Side-chain changes in a helical minibinder against MliC

The surface that the binder covered was a patch of strands and loops on MliC, the membrane-bound lysozyme inhibitor of c-type lysozyme from Phyllobacteriaceae.

Target sequence: MKQIFVAATAGFLLAAASGSASAVTLPDGVCAGAGMQVTVKGGKIVAYSYQGTPYPVRSISASAYEIGTAGALRVKNPKPKSFQGTFAMHGRETPATFKCN

Starting binder, 74 residues: MSRAELRRLEREWKREMAKIWDAFQKLFARLKKAAKARGSARLLRRVQRAQREFLRAFDKIYGAIKRVFEELLA

Predicted structure:
């Protein structure tokens, strides 16, 4: 069982570089998959909920977000109305296709 | 307790928390199914509320314990 942690990247942190990595630009709007819902503004996730419960979300890299105290969401393959995500929590990873309105 | 023993305890704790989380999500899914089978919107709303309360409480407890381990391992 493997947990995926990506250290915070704001120039305050010691982890790998806060250098220029290609950002994954997601389609703006409301996207949903696997019981999760996200709001994308400016190509980035700004809100997250699971089963109607909001969780704090914070960008930690070009393609990764911290969710609440225990979770992470990695994103890839943006398309006009969808993207792929992998939600990691408690050493489990759940792939999901997010469909956007 | 040694640093290695603390890290082992932390790993064990995370595994147990994952089991608890999984068990409750399975319970909520079954209860939602039952509420829908009865056609009871009120019962469905009660289950959804209980799940939201669990999710919030679980995140808070997990974060609090995580912080304790961070301080012990500092």
């Amino acid at each position: 069982m493997k947990q995926i942690f990506v250290a915070a990247t704001a120039g305050f942190l010691l982890a790998a570089a806060s250098g220029s990595a290609s950002a994954v630009t997601l389609p703006d709007g409301v996207c949903a998959g696997a019981g999760m819902q996200v709001t994308v503004k400016g190509g980035k996730i700004v809100a997250y909920s699971y089963q109607g419960t909001p969780y704090p979300v914070r960008s930690i890299s070009a393609s990764a977000y911290e969710i609440g105290t225990a979770g992470a969401l990695r994103v890839k393959n943006p398309k006009p109305k969808s993207f792929q995500g992998t939600f990691a929590m408690h050493g489990r990873e759940t792939p999901a296709t997010f469909k956007c309105n | 307790m040694s640093r290695a023993e603390l890290r082992r305890l932390e790993r064990e704790w995370k595994r147990e928390m994952a089991k608890i989380w999984d068990a409750f999500q399975k319970l909520f899914a079954r209860l939602k199914k039952a509420a829908k089978a009865r056609g009871s919107a009120r019962l469905l709303r009660r289950v959804q509320r209980a799940q939201r309360e669990f999710l919030r409480a679980f995140d808070k407890i997990y974060g609090a314990i995580k912080r304790v381990f961070e301080e012990l391992l500092a």

The target's strands supplied Tyr50, Met89 and Arg92, and its loops added Gln51, Thr53, Tyr55, Gly68, Thr69, Ala70 and His90. Two binder helices lay across this patch. All structures and effects on binding here came from a prediction model, so they are presumably reasonable guesses, but nothing was measured. Each mutant was made from, and compared with, the best design so far, which we call the template.

1. We began with Arg56Thr in the binder's second helix, where the arginine only grazed target Thr53. The mutant scored above the starting design and became the template. Threonine made the same faint contact, so the interface offered no clear explanation.

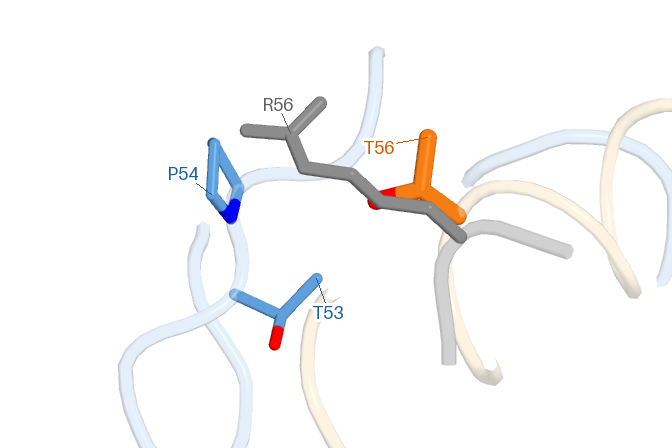
Arg56Thr beside target Thr53 and Pro54, with the old side chain gray, the new one orange and target residues blue. Each close-up shows one of several predicted models, with close polar atoms joined by dashes; the description keeps to bonds found in a majority of the models.

2. Leu55Asn replaced the neighboring leucine, which rested against target Thr53. This one scored below the template. Asparagine kept that contact and added a hydrogen bond to it, but binder Lys66 lost a salt bridge with target Glu66. The new bond perhaps did not repay that loss and the cost of taking an amide out of water.

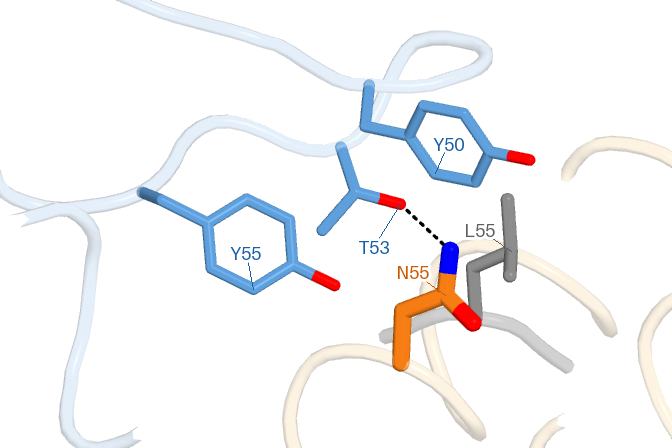
Leu55Asn with target Tyr50, Thr53 and Tyr55.

3. In the first helix, Ala18Asn changed a small residue lying against target His90. The template scored above this mutant. Asparagine hydrogen-bonded to target His90 and Arg92, while the salt bridge from binder Lys66 again disappeared. A polar group may have been costly in this snug spot.

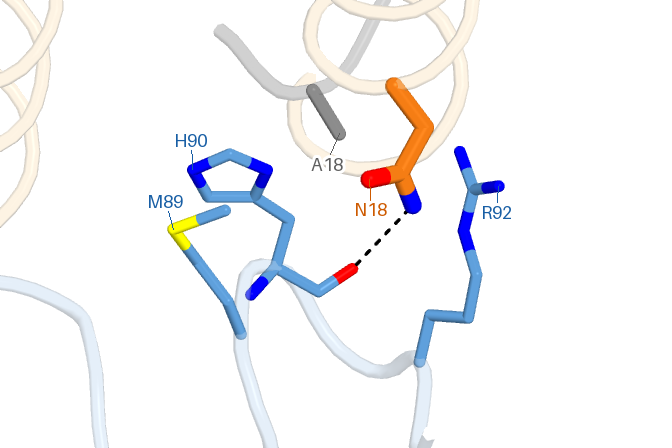
Ala18Asn with target Met89, His90 and Arg92.

4. Phe24Met altered a first-helix residue with no lasting target contact. It scored above the template and was carried forward. Methionine made no steady contact either, so any benefit may have come from packing within the binder.

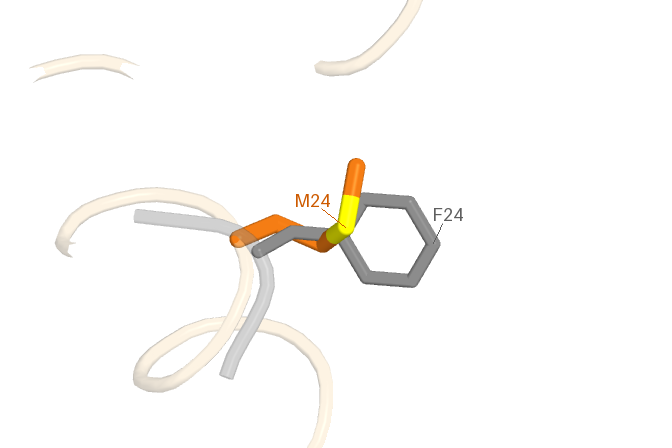
Phe24Met, with no target residue near enough to draw.

5. Next came Gly63Thr in the second helix, where the glycine's backbone hydrogen-bonded to target Thr69. The mutant scored far below the template and could not be placed reliably on the target. That close backbone approach probably left no room for a branched side chain.

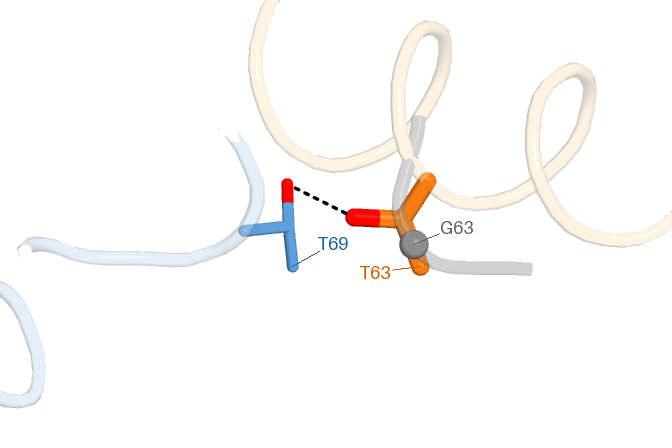
Gly63Thr with target Thr69.

6. Leu55Arg returned to the leucine, which now touched target Tyr50 and Thr53. The result was a score below the template. Arginine kept both contacts and hydrogen-bonded to target Gln51 and the backbone of Tyr50. As with asparagine, the new bonds may not have paid for partly burying a polar group.

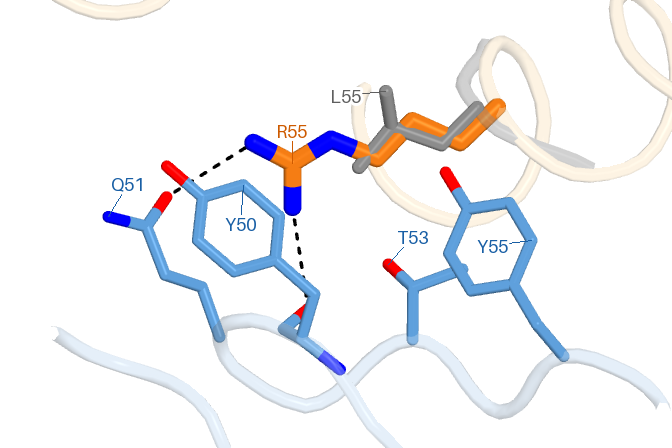
Leu55Arg with target Tyr50, Gln51, Thr53 and Tyr55.

7. Tyr62Gln exchanged a second-helix ring that lay across target Thr69, Ala70 and His90. It scored below the template. Glutamine hydrogen-bonded to His90 but let go of Thr69, and binder Ala18, Trp21 and Phe58 all slipped off His90. Although other contacts appeared, the ring had probably helped seat both target loops.

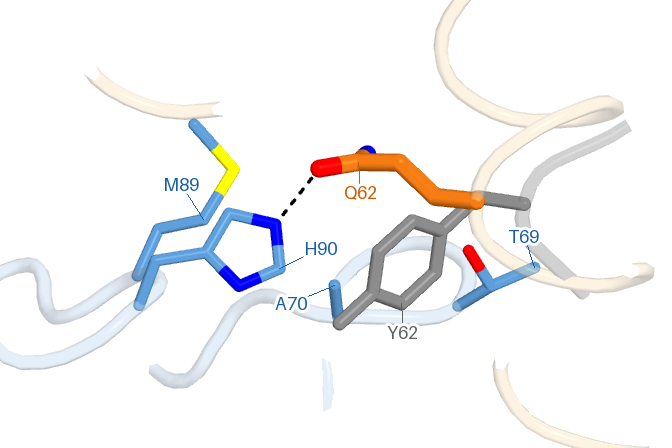
Tyr62Gln with target Thr69, Ala70, Met89 and His90.

8. With Trp21Ser we came to a first-helix residue pressed against target Met89 and His90. The score fell far below the template's. No dependable arrangement of the complex emerged, presumably because serine could not replace the tryptophan's broad nonpolar face.

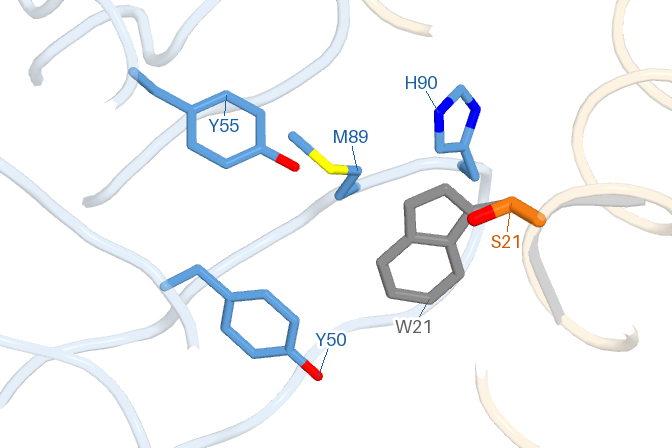
Trp21Ser laid onto the earlier design's pose, with target Tyr50, Tyr55, Met89 and His90.

9. Ala18Tyr put a ring where alanine met target His90. This mutant scored below the template. Tyrosine reached target His90 and Arg92, but binder Trp21 lost His90 and binder Asp22 lost its salt bridge to Arg92. Both larger residues tried here had thus cost contacts elsewhere, suggesting that space was limited.

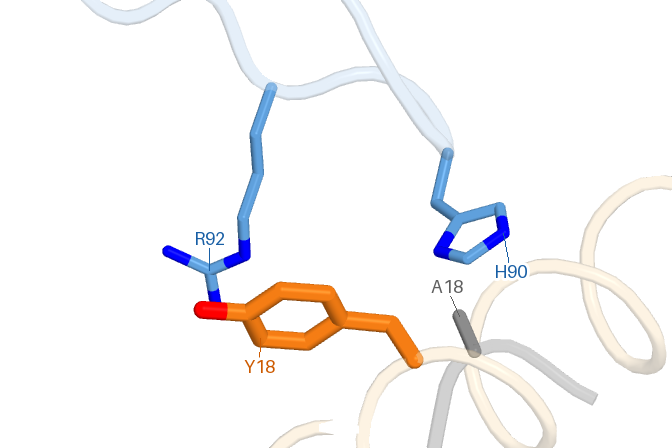
Ala18Tyr with target His90 and Arg92.

10. Gln51Tyr changed a second-helix glutamine that just brushed the target's own Gln51. It came in below the template. Tyrosine only skimmed target Tyr50 and Gln51, while binder Arg52 left target Thr53, a loss that may explain the result.

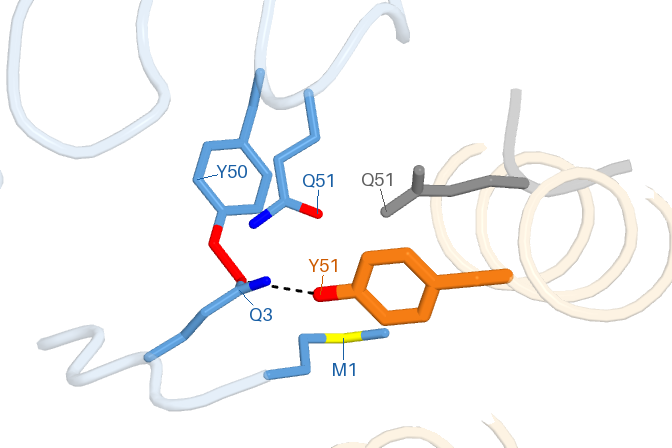
Gln51Tyr with target Met1, Gln3, Tyr50 and Gln51.

11. Arg52Trp replaced that second-helix arginine, which leaned on target Thr53. The mutant scored far below the template. It had no trustworthy placement, so we could only suspect that the rigid ring fitted poorly against this loop.

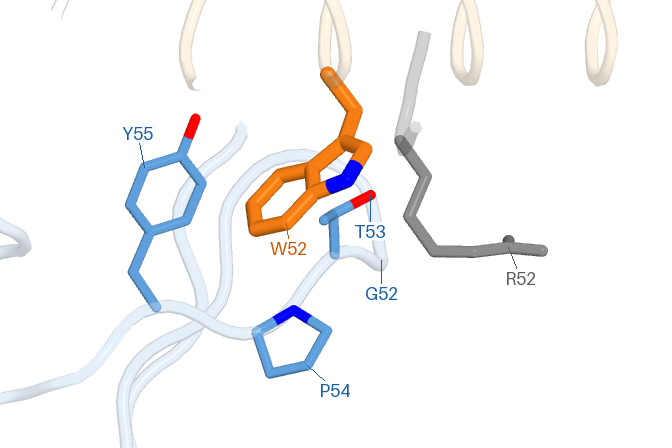
Arg52Trp with target Gly52, Thr53, Pro54 and Tyr55.

12. Gln51Arg revisited the binder glutamine that lightly touched target Gln51. Its score landed far below the template's. Arginine hydrogen-bonded to target Tyr50, but binder Arg52 and Leu55 both came away from target Thr53. Losing more of that packing than with tyrosine plausibly explained the larger drop.

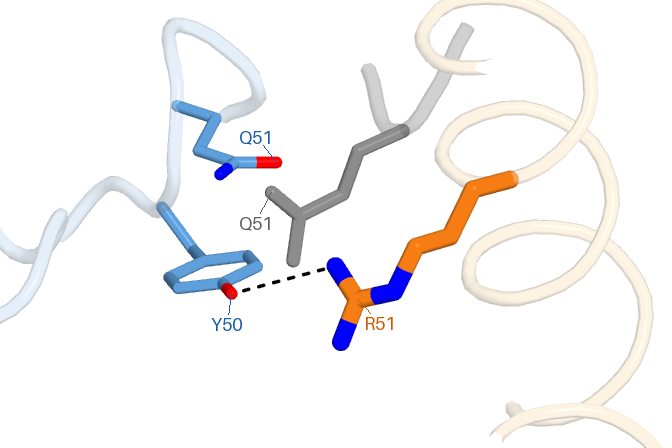
Gln51Arg with target Tyr50 and Gln51.

13. Phe58Asp put an acid in place of a second-helix ring resting on target His90. It scored above the template and took its place. Aspartate kept the contact and added a hydrogen bond, a natural pairing of carboxylate and histidine. Binder Met17, Ala18 and Trp21 gained contacts with target His90, Arg92 and Tyr50, respectively. Together these gains probably outweighed the lost hydrogen bond from binder Lys66 to the backbone of target Thr69.

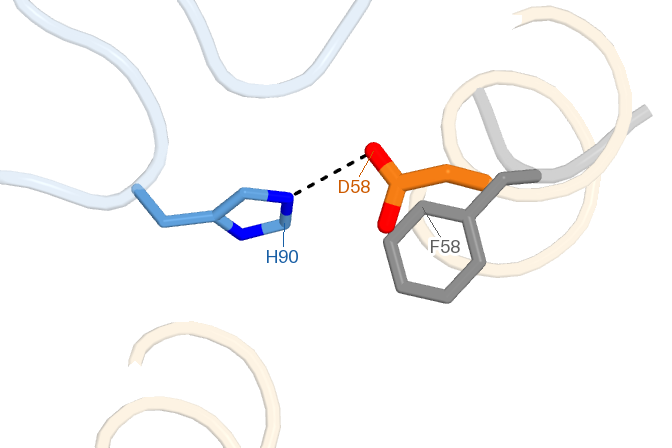
Phe58Asp with target His90.

14. Leu55Asn came up again on the new template, whose leucine touched target Tyr50 and Thr53. This time the two scored about level, and leucine stayed. Asparagine gave up Tyr50 and hydrogen-bonded to Thr53. The cost of this change apparently depended on the rest of the binder.

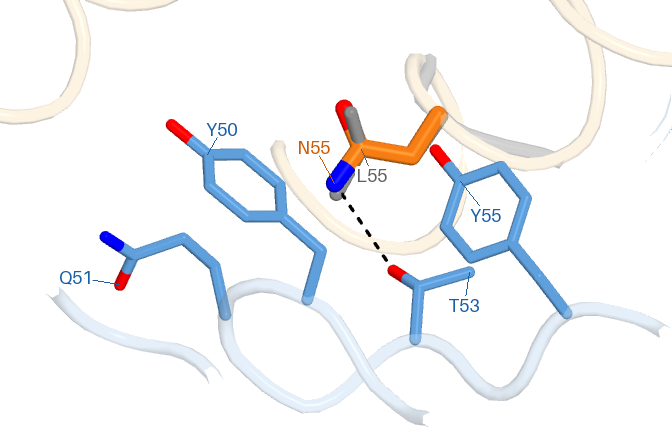
Leu55Asn with target Tyr50, Gln51, Thr53 and Tyr55.

15. Lys33Ala shortened a first-helix lysine that had no regular partner on the target. The score was essentially unchanged, and the template stood. Alanine also had no partner, which fitted the outcome, although binder Ala18 lost touch with target His90.

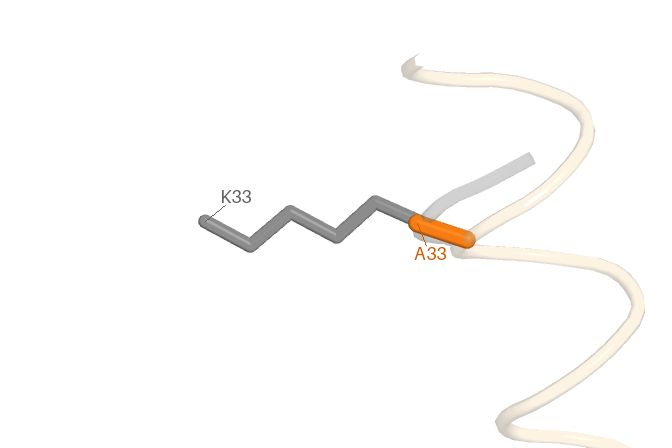
Lys33Ala, with no target residue near enough to draw.

16. Asp58Leu replaced the aspartate hydrogen-bonded to target His90. The mutant scored on a par with the template and was not kept. Leucine hardly reached His90 and several packing contacts elsewhere went, but binder Lys66 regained its bond to target Thr69, perhaps in compensation. The earlier gain may therefore have owed as much to removing phenylalanine as to adding an acid.

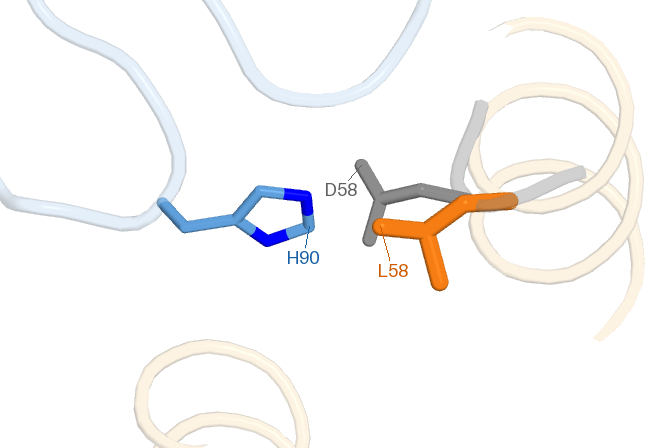
Asp58Leu with target His90.

17. Tyr62His swapped the ring covering target Thr69, Ala70 and His90 for a smaller one. It scored about even with the template, so tyrosine remained. Histidine held all three contacts and added hydrogen bonds to Thr69. Set beside the glutamine result, this suggested that a flat ring was what mattered.

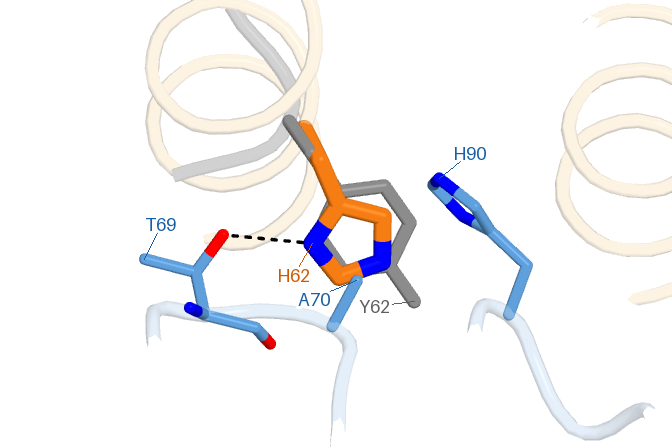
Tyr62His with target Thr69, Ala70 and His90.

The best design carried Arg56Thr, Phe24Met and Phe58Asp. It scored far above the starting binder, and its interface was predicted with confidence.

Final sequence: MSRAELRRLEREWKREMAKIWDAMQKLFARLKKAAKARGSARLLRRVQRAQREFLTADDKIYGAIKRVFEELLA

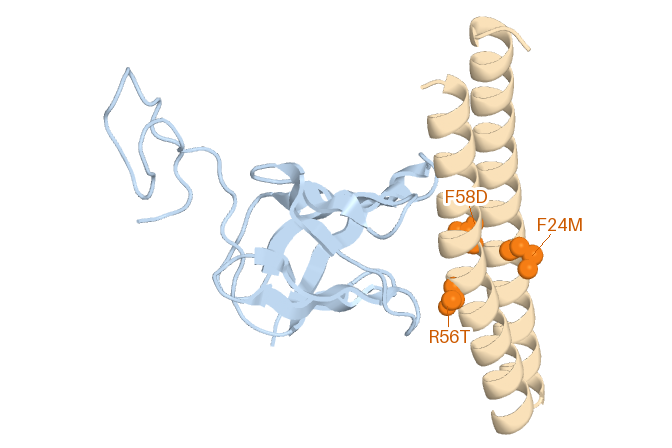
The whole final complex, with the target pale blue, the binder pale orange and the side chains that differ from the start as orange spheres.

So what did this target want? The predictions favored a binder that surrounded target His90, with a large aromatic at binder position 21, a small residue at 18 and a ring, tyrosine or histidine, at 62. At 58, aspartate scored above phenylalanine, and leucine did about as well as aspartate. Against target Thr69, they favored glycine at binder position 63. Binder Asp59 hydrogen-bonded to that same threonine and binder Asp22 paired with target Arg92, though neither aspartate was tested.

Near target Tyr50 and Thr53, the predictions favored keeping binder Gln51, Arg52 and Leu55, with asparagine at 55 tolerated only in the later template. The changes to avoid were added bulk at 18, 51, 52 or 63, arginine at 55, and loss of the ring at 21 or 62. An extra hydrogen bond seldom improved predicted binding when existing contacts were given up for it.